# Nanobody substitutions against a plasmid stabilization protein

The target is a plasmid stabilization protein from the Nitrospinae/Tectomicrobia group: MIPVIFHQDAEAELKEAIAYYERQRAGLGISFQTEVEEAVQLIQQNPRRFPRHHEFGLRGYQTKRFPYTIFYLELDEAAWIVAVAHQRRRPGYWAHRISM

The starting nanobody, numbered sequentially along its chain, is: QVQLQESGGGLVQPGGSLRLSCAASGLTSSIIATGWFRQAPGKEREFVAMIISGTGYTDYADSVKGRFTISRDNGKNTVYLQMDSLKPEDTAVYYCAAKTIGRGRLGIGNPGYSWGQGTQVTVSS

In silico complex, binder last:
Amino acid sequence: MIPVIFHQDAEAELKEAIAYYERQRAGLGISFQTEVEEAVQLIQQNPRRFPRHHEFGLRGYQTKRFPYTIFYLELDEAAWIVAVAHQRRRPGYWAHRISM
Amino acid sequence: QVQLQESGGGLVQPGGSLRLSCAASGLTSSIIATGWFRQAPGKEREFVAMIISGTGYTDYADSVKGRFTISRDNGKNTVYLQMDSLKPEDTAVYYCAAKTIGRGRLGIGNPGYSWGQGTQVTVSS
Repeated sequence: MIPVIFHQDAEAELKEAIAYYERQRAGLGISFQTEVEEAVQLIQQNPRRFPRHHEFGLRGYQTKRFPYTIFYLELDEAAWIVAVAHQRRRPGYWAHRISM
Repeated sequence: QVQLQESGGGLVQPGGSLRLSCAASGLTSSIIATGWFRQAPGKEREFVAMIISGTGYTDYADSVKGRFTISRDNGKNTVYLQMDSLKPEDTAVYYCAAKTIGRGRLGIGNPGYSWGQGTQVTVSS
């Protein structure tokens, strides 16, 4: 299994979403966190598991119960989580995290 | 942790071609993207081209689209910039840069940059 590393802003997005859902209903933020943790485990087992999106060729996992996409880049020895993106945000708002 | 060495610069006539190489060493598995920047005398450094690790996605500055091609040799940790149809305006020092994963704390990685020392390209009639 390869290590998974979060971009600082992706971790902030994750934490903000967990807090948001927990304010909406006790336990909902935990459900979101659990789905993300399960997705991370799948990525660690096979970094190529999820399809590429056209923007920059990053791979994405769409959460099933929540309107989020986890964008990541498979690297030789790691998977790098670039964004935990709400589906209503402007597509590619995170592009500066990977571009030069 | 990542060292970059450029090569391939030189003097060429307008309309000519050059191929720049950027050889990476050290912790090359941490490289997210490799790119080329250039700086002409008295001007700010400007983006030229990049290639993203893993995906192979490329991007170019508008001023070089259709004339320059960035590529990677997967087995050699080397990125190339093929420069065709060169113009006097392309005269500059060309720098290779690598965007790398750094680790600020456990499980979180913010990008860092490594730079080469530059190679001179001169396009002169």

All structures and binding outcomes here are computed predictions, not measurements.

## Thr55→Ser

Does Thr55→Ser in the nanobody's CDR2 tend to improve or spoil binding?

Prediction: It tends to improve it, and becomes the running best. Like threonine, serine hydrogen-bonds to the target's Phe56 backbone and touches its Gly57, so the methyl group seems dispensable. Nanobody Met50 also gains contact with Phe56.

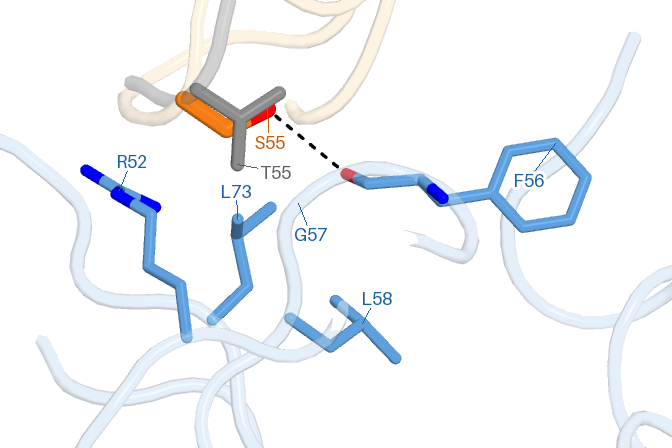
Thr55→Ser near target Phe56 and Gly57, with the old side chain gray, the new one orange and target residues blue. Dashes in these pictures mark polar contacts in a single prediction; only those that persist from model to model count as bonds in the text.

## Ile108→Thr

Is the CDR3 variant Ile108→Thr at least as good as the running best?

Prediction: No, it falls short. Isoleucine rests against target Gln8 and Glu11, which the smaller threonine only grazes. Nonpolar bulk seems useful even beside these polar residues.

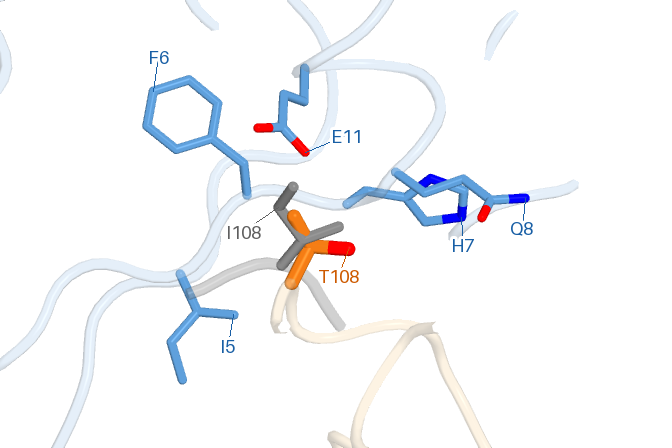
Ile108→Thr beside target Gln8 and Glu11.

## Tyr113→Ser

What does Tyr113→Ser in CDR3 do to target engagement?

Prediction: Probably weaker engagement. The tyrosine lies against target Met100, whereas serine makes no lasting contact. Nanobody Lys99 loses touch with Met100 too.

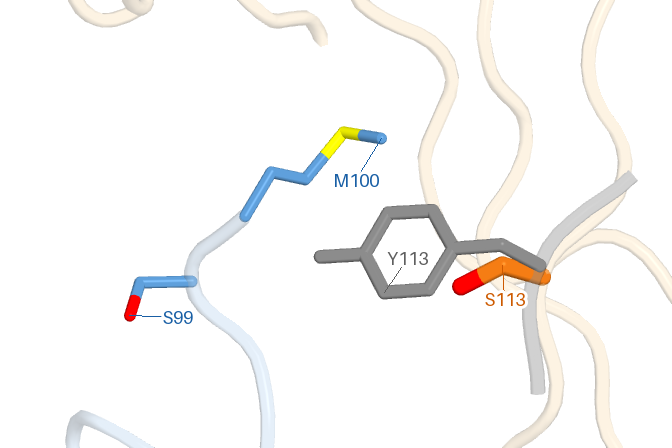
Tyr113→Ser near target Ser99 and Met100.

## Ser29→Phe and Ile52→Val

Do Ser29→Phe in CDR1 and Ile52→Val in CDR2 together help or hurt binding?

Prediction: They tend to help, and both join the running best. Phenylalanine meets target Glu77, as serine did. Valine keeps isoleucine's hydrophobic contacts with target Leu73 and Ile98 but lets go of Phe56, as does nanobody Met50. Neither substitution can be credited alone.

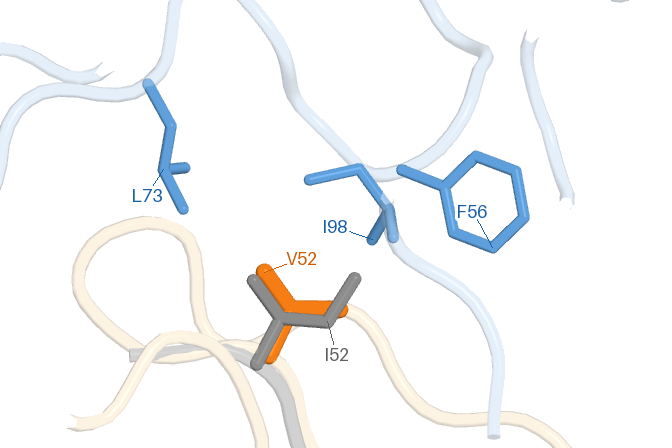
Ile52→Val among target Phe56, Leu73 and Ile98.

## Gly109→Arg

Can Gly109→Arg in CDR3 keep up with the running best?

Prediction: No, it falls behind. Glycine forms backbone-to-backbone hydrogen bonds with target Phe6 and Gln8. Arginine reaches target Ile5 and keeps the Phe6 bond but loses Gln8, suggesting that a side chain disturbs this close pairing.

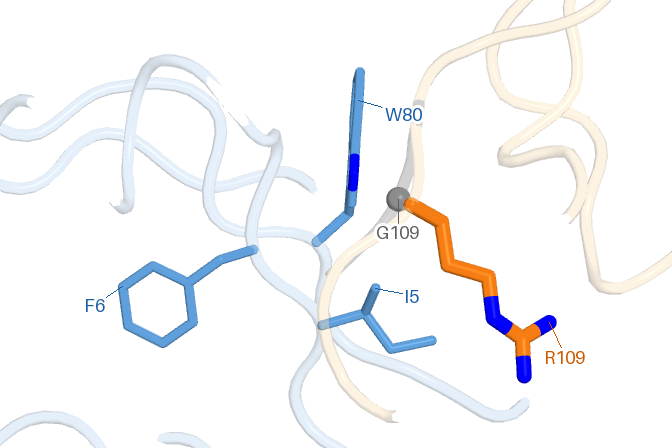
Gly109→Arg near target Ile5, Phe6 and Trp80.

## Ser55→Arg

What follows from Ser55→Arg in CDR2?

Prediction: Probably much weaker engagement. Serine bonded to the target's Phe56 backbone, but with arginine no reliable binding arrangement emerges. A long, positive side chain may be hard to fit near the target's own Arg52.

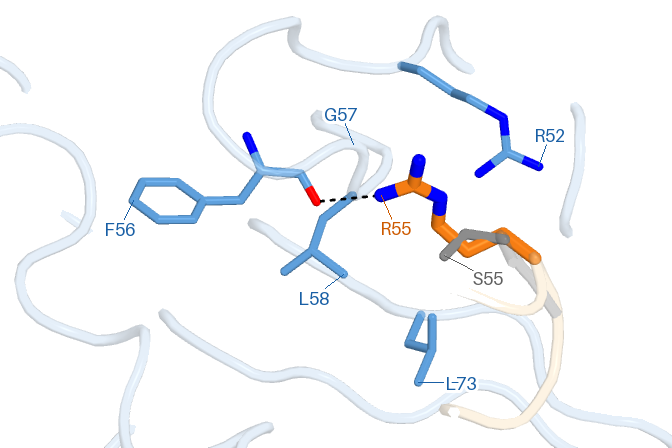
Ser55→Arg near target Arg52, Phe56 and Gly57.

## Gly107→Thr

Is Gly107→Thr in CDR3 likely to improve or spoil binding?

Prediction: It tends to spoil it. The backbone hydrogen bond with target Phe6 survives, so the contacts leave the loss unexplained. Threonine may restrict a loop shape that glycine adopts easily.

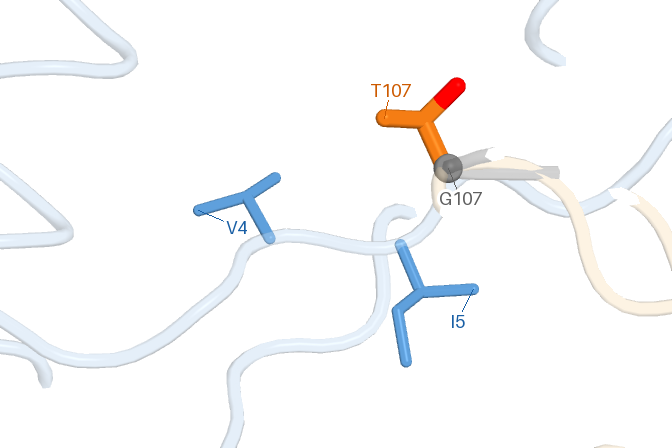
Gly107→Thr beside target Val4 and Ile5.

## Gly109→Ile

Does Gly109→Ile in CDR3 clear the bar set by the running best?

Prediction: No, it falls far short. Isoleucine touches target Ile5 but forfeits glycine's backbone bonds with Phe6 and Gln8. Branching close to the backbone may obstruct the pairing more than arginine does. A new bond from nanobody Lys99 to the target's Arg97 backbone does not compensate.

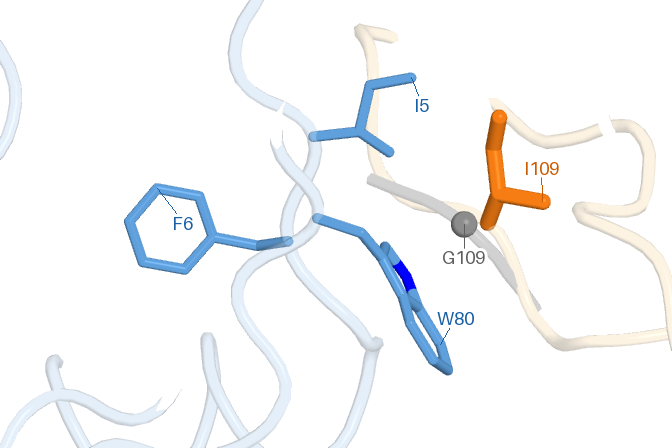
Gly109→Ile near target Ile5, Phe6 and Trp80.

## Gly35→Ser

How does engagement respond to Gly35→Ser in CDR1?

Prediction: It probably weakens. Either residue only brushes target Met100, but nanobody Ala33, Met50 and Lys99 now lose contact with that methionine. Despite new contacts with target Phe56, Arg97 and Ile98, the added side chain seems to unsettle Met100's pocket.

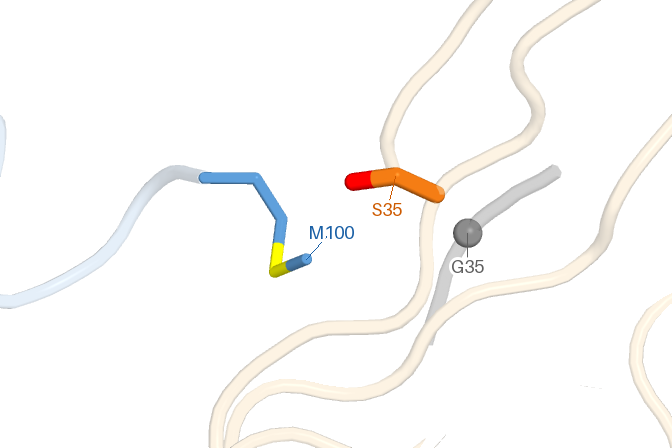
Gly35→Ser beside target Met100.

## Ser53→Val

Would Ser53→Val in CDR2 benefit or harm binding?

Prediction: It tends to harm it greatly. Serine skims target Leu73 and Leu75, and valine also skims Glu74 and Asp76 without settling against any. Nanobody Gly54 and Lys99 gain hydrogen bonds, so the contacts do not explain so large a loss.

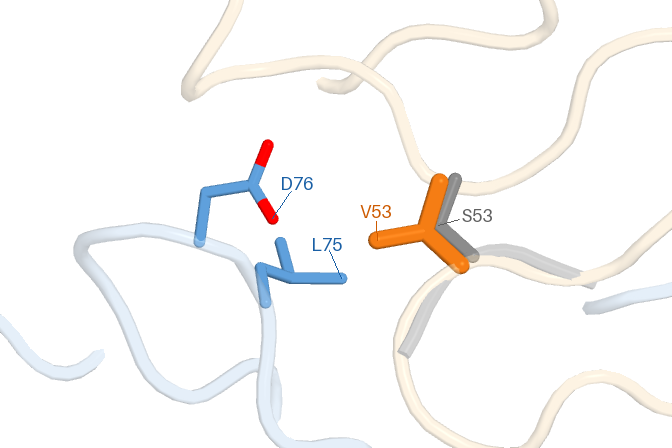
Ser53→Val near target Leu75 and Asp76.

## Leu106→Pro

Does Leu106→Pro in CDR3 measure up to the running best?

Prediction: Yes, it surpasses it and is carried forward. Neither residue holds a contact with the target, so the gain seems indirect. Proline may stiffen the loop just before the stretch that pairs with the target's backbone.

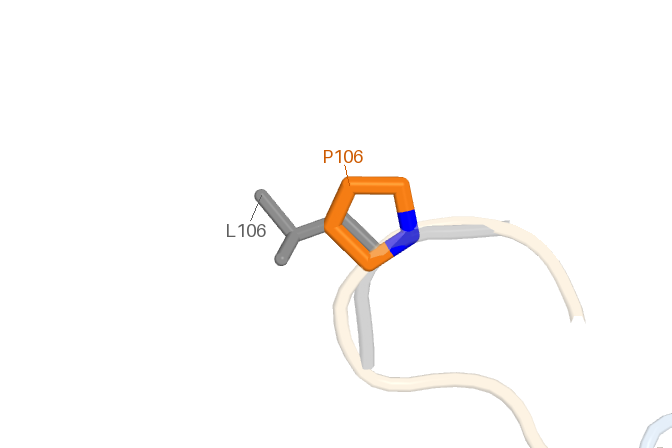
Leu106→Pro, with no target residue close enough to be drawn.

## Pro111→Gln

What is the consequence of Pro111→Gln in CDR3?

Prediction: Probably weaker engagement. Proline nestles against target His7 and Trp80. Glutamine hydrogen-bonds to His7 and the Arg97 backbone but leaves Trp80, while nanobody Phe47 and Asn110 lose target Met100 and Gln8, respectively. The new bonds apparently cannot replace the ring's fit.

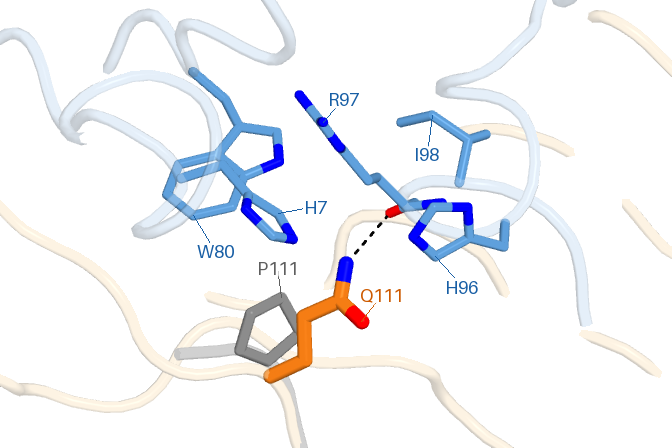
Pro111→Gln among target His7, Trp80 and Arg97.

## Lys99→His

Does Lys99→His in CDR3 tend to strengthen or weaken binding?

Prediction: It tends to weaken it sharply. Lysine bonds to the backbone of target His96 and Ser99 and lies along Met100. Histidine keeps Ser99 but trades the others for Ile98, and nanobody Ala33, Ile101 and Asn110 lose contacts too. Lysine's reach and charged tip likely suit the backbone oxygens here.

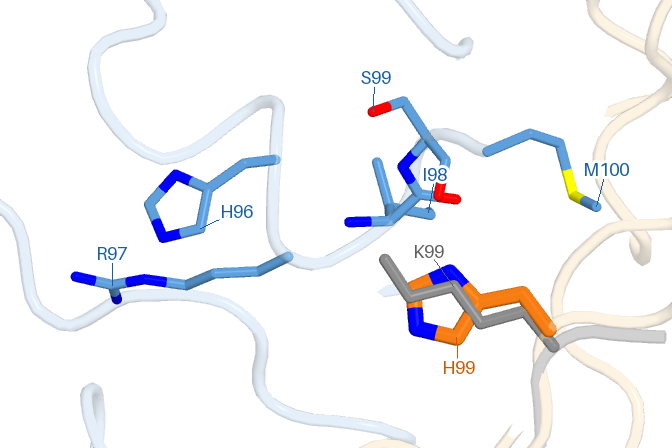
Lys99→His beside target residues His96 through Met100.

## Ser55→Tyr

Is the CDR2 variant Ser55→Tyr a match for the running best?

Prediction: No, it falls short. Tyrosine leans on target Arg52 and Gly57 but gives up serine's bond to the Phe56 backbone, probably because its hydroxyl sits too far out. Target Ile98 swaps nanobody Val52 for Ile32, and Met100 loses nanobody Phe47.

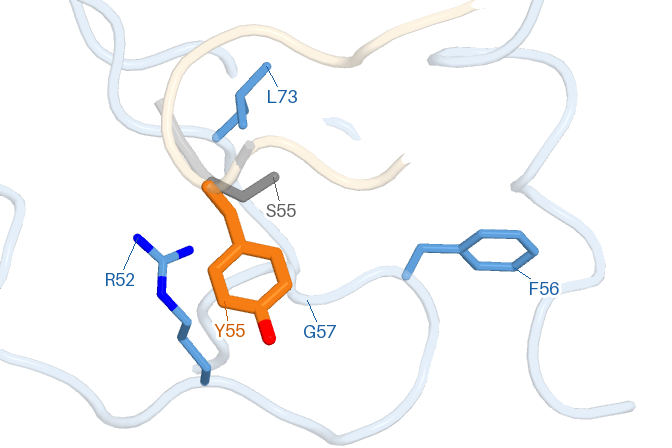
Ser55→Tyr near target Arg52, Phe56 and Gly57.

## Phe29→Asn

What does Phe29→Asn in CDR1 mean for engagement?

Prediction: Probably no change, so phenylalanine stays. Its ring touches target Glu77, while asparagine only grazes Glu77 and Leu75. The ring seems to add little, hinting that Val52 mattered more in the earlier pair.

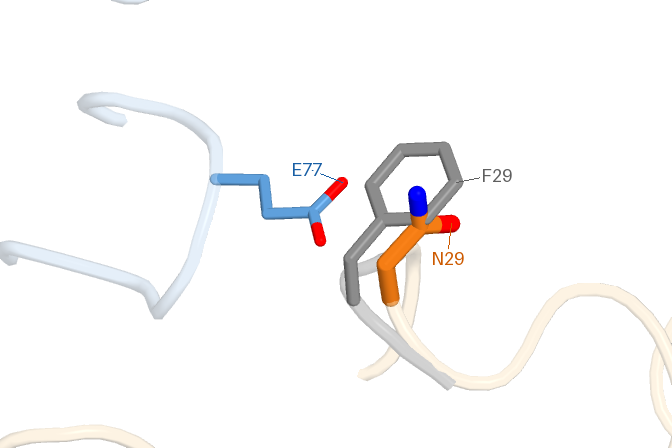
Phe29→Asn beside target Glu77.

## Gly109→Ile with Pro106 present

Now that CDR3 carries Pro106, does Gly109→Ile improve or spoil binding?

Prediction: It again tends to spoil it badly. Glycine's backbone bonds with target Phe6 and Gln8 vanish, and isoleucine merely brushes Ile5 through Gln8 and Trp80.

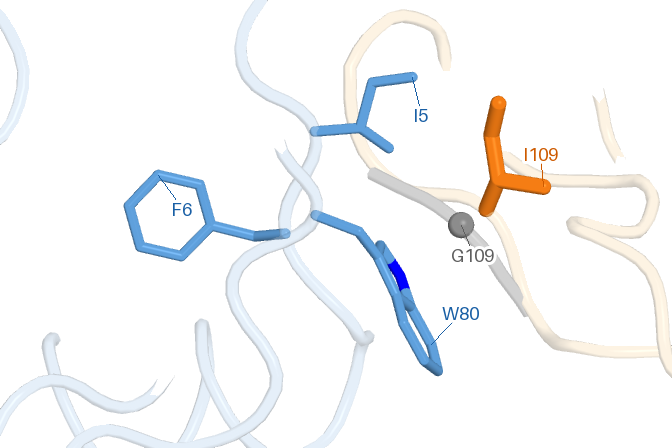
Gly109→Ile alongside target Ile5, Phe6 and Trp80.

## Ser55→Gly and Arg105→Ala

With Ser55→Gly in CDR2 and Arg105→Ala in CDR3, does the variant reach the level of the running best?

Prediction: No, it falls below it. Ser55's bond to the target's Phe56 backbone disappears, as does Arg105's salt bridge with target Glu11, although possible repulsion from target Lys15 goes too. Neither replacement holds the target, and the blame cannot be divided.

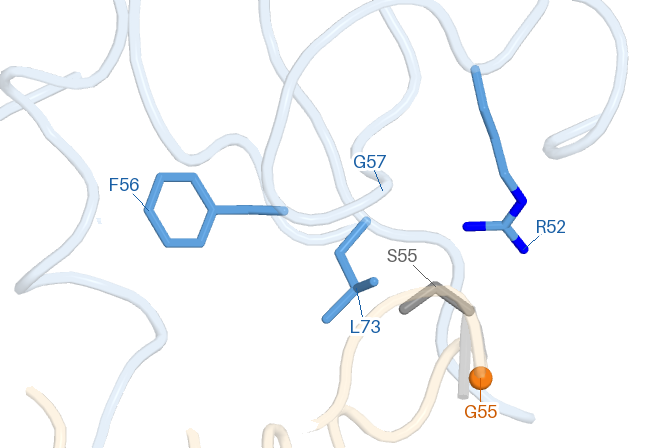
Ser55→Gly near target Phe56 and Gly57.

## Tyr113→Phe

How does Tyr113→Phe in CDR3 affect engagement?

Prediction: Probably no change, so tyrosine stays. Phenylalanine preserves the contact with target Met100, though nanobody Phe47 loses its own. Given the loss with serine, the ring seems to matter more than the hydroxyl.

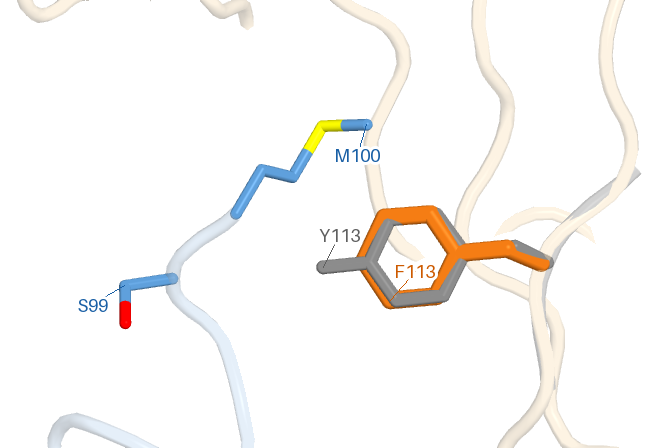
Tyr113→Phe near target Ser99 and Met100.

## What this target wants

The best design carries Ser29→Phe, Ile52→Val, Thr55→Ser and Leu106→Pro, and is predicted to bind far better than the starting nanobody: QVQLQESGGGLVQPGGSLRLSCAASGLTFSIIATGWFRQAPGKEREFVAMIVSGSGYTDYADSVKGRFTISRDNGKNTVYLQMDSLKPEDTAVYYCAAKTIGRGRPGIGNPGYSWGQGTQVTVSS

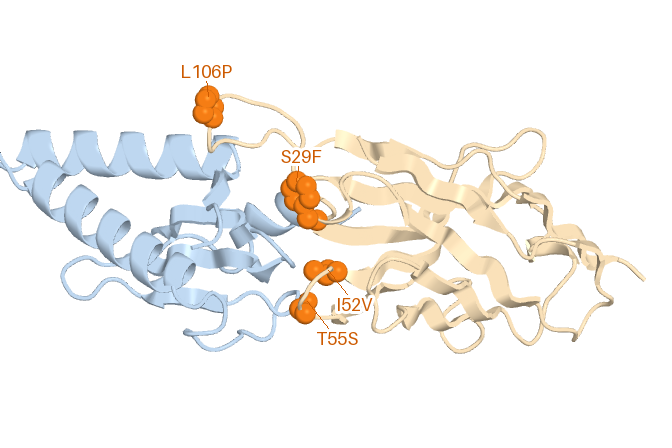
The final complex, with the target pale blue, the nanobody pale orange and side chains that differ from the start as orange spheres.

The predictions favor a CDR3 that lies close along the target's backbone, with Gly107 and Gly109 pairing with target Phe6, and Gly109 also with Gln8. Around them they favor proline at 106, nonpolar bulk at 108, and Pro111 against target His7 and Trp80. Nanobody Ile32 and Ile101 also cover Trp80, and Arg105 pairs with target Glu11, though none was tested alone.

Target Met100 is best enclosed by nanobody Ala33, Phe37, Phe47, Met50 and an aromatic ring at 113, with Gly35 leaving room and Lys99 bonding to the nearby target backbone. In CDR2, the predictions favor a compact hydrophobic residue at 52 against target Leu73 and Ile98, serine at 53, and a small hydroxyl side chain at 55 for the target's Phe56 backbone. Nanobody position 29 appears tolerant.

They disfavor side chains at the nanobody's Gly35, Gly107 and Gly109, bulk at 55, valine at 53 and histidine at 99. New contacts seldom seem to repay the loss of an established backbone hydrogen bond or a snug hydrophobic fit.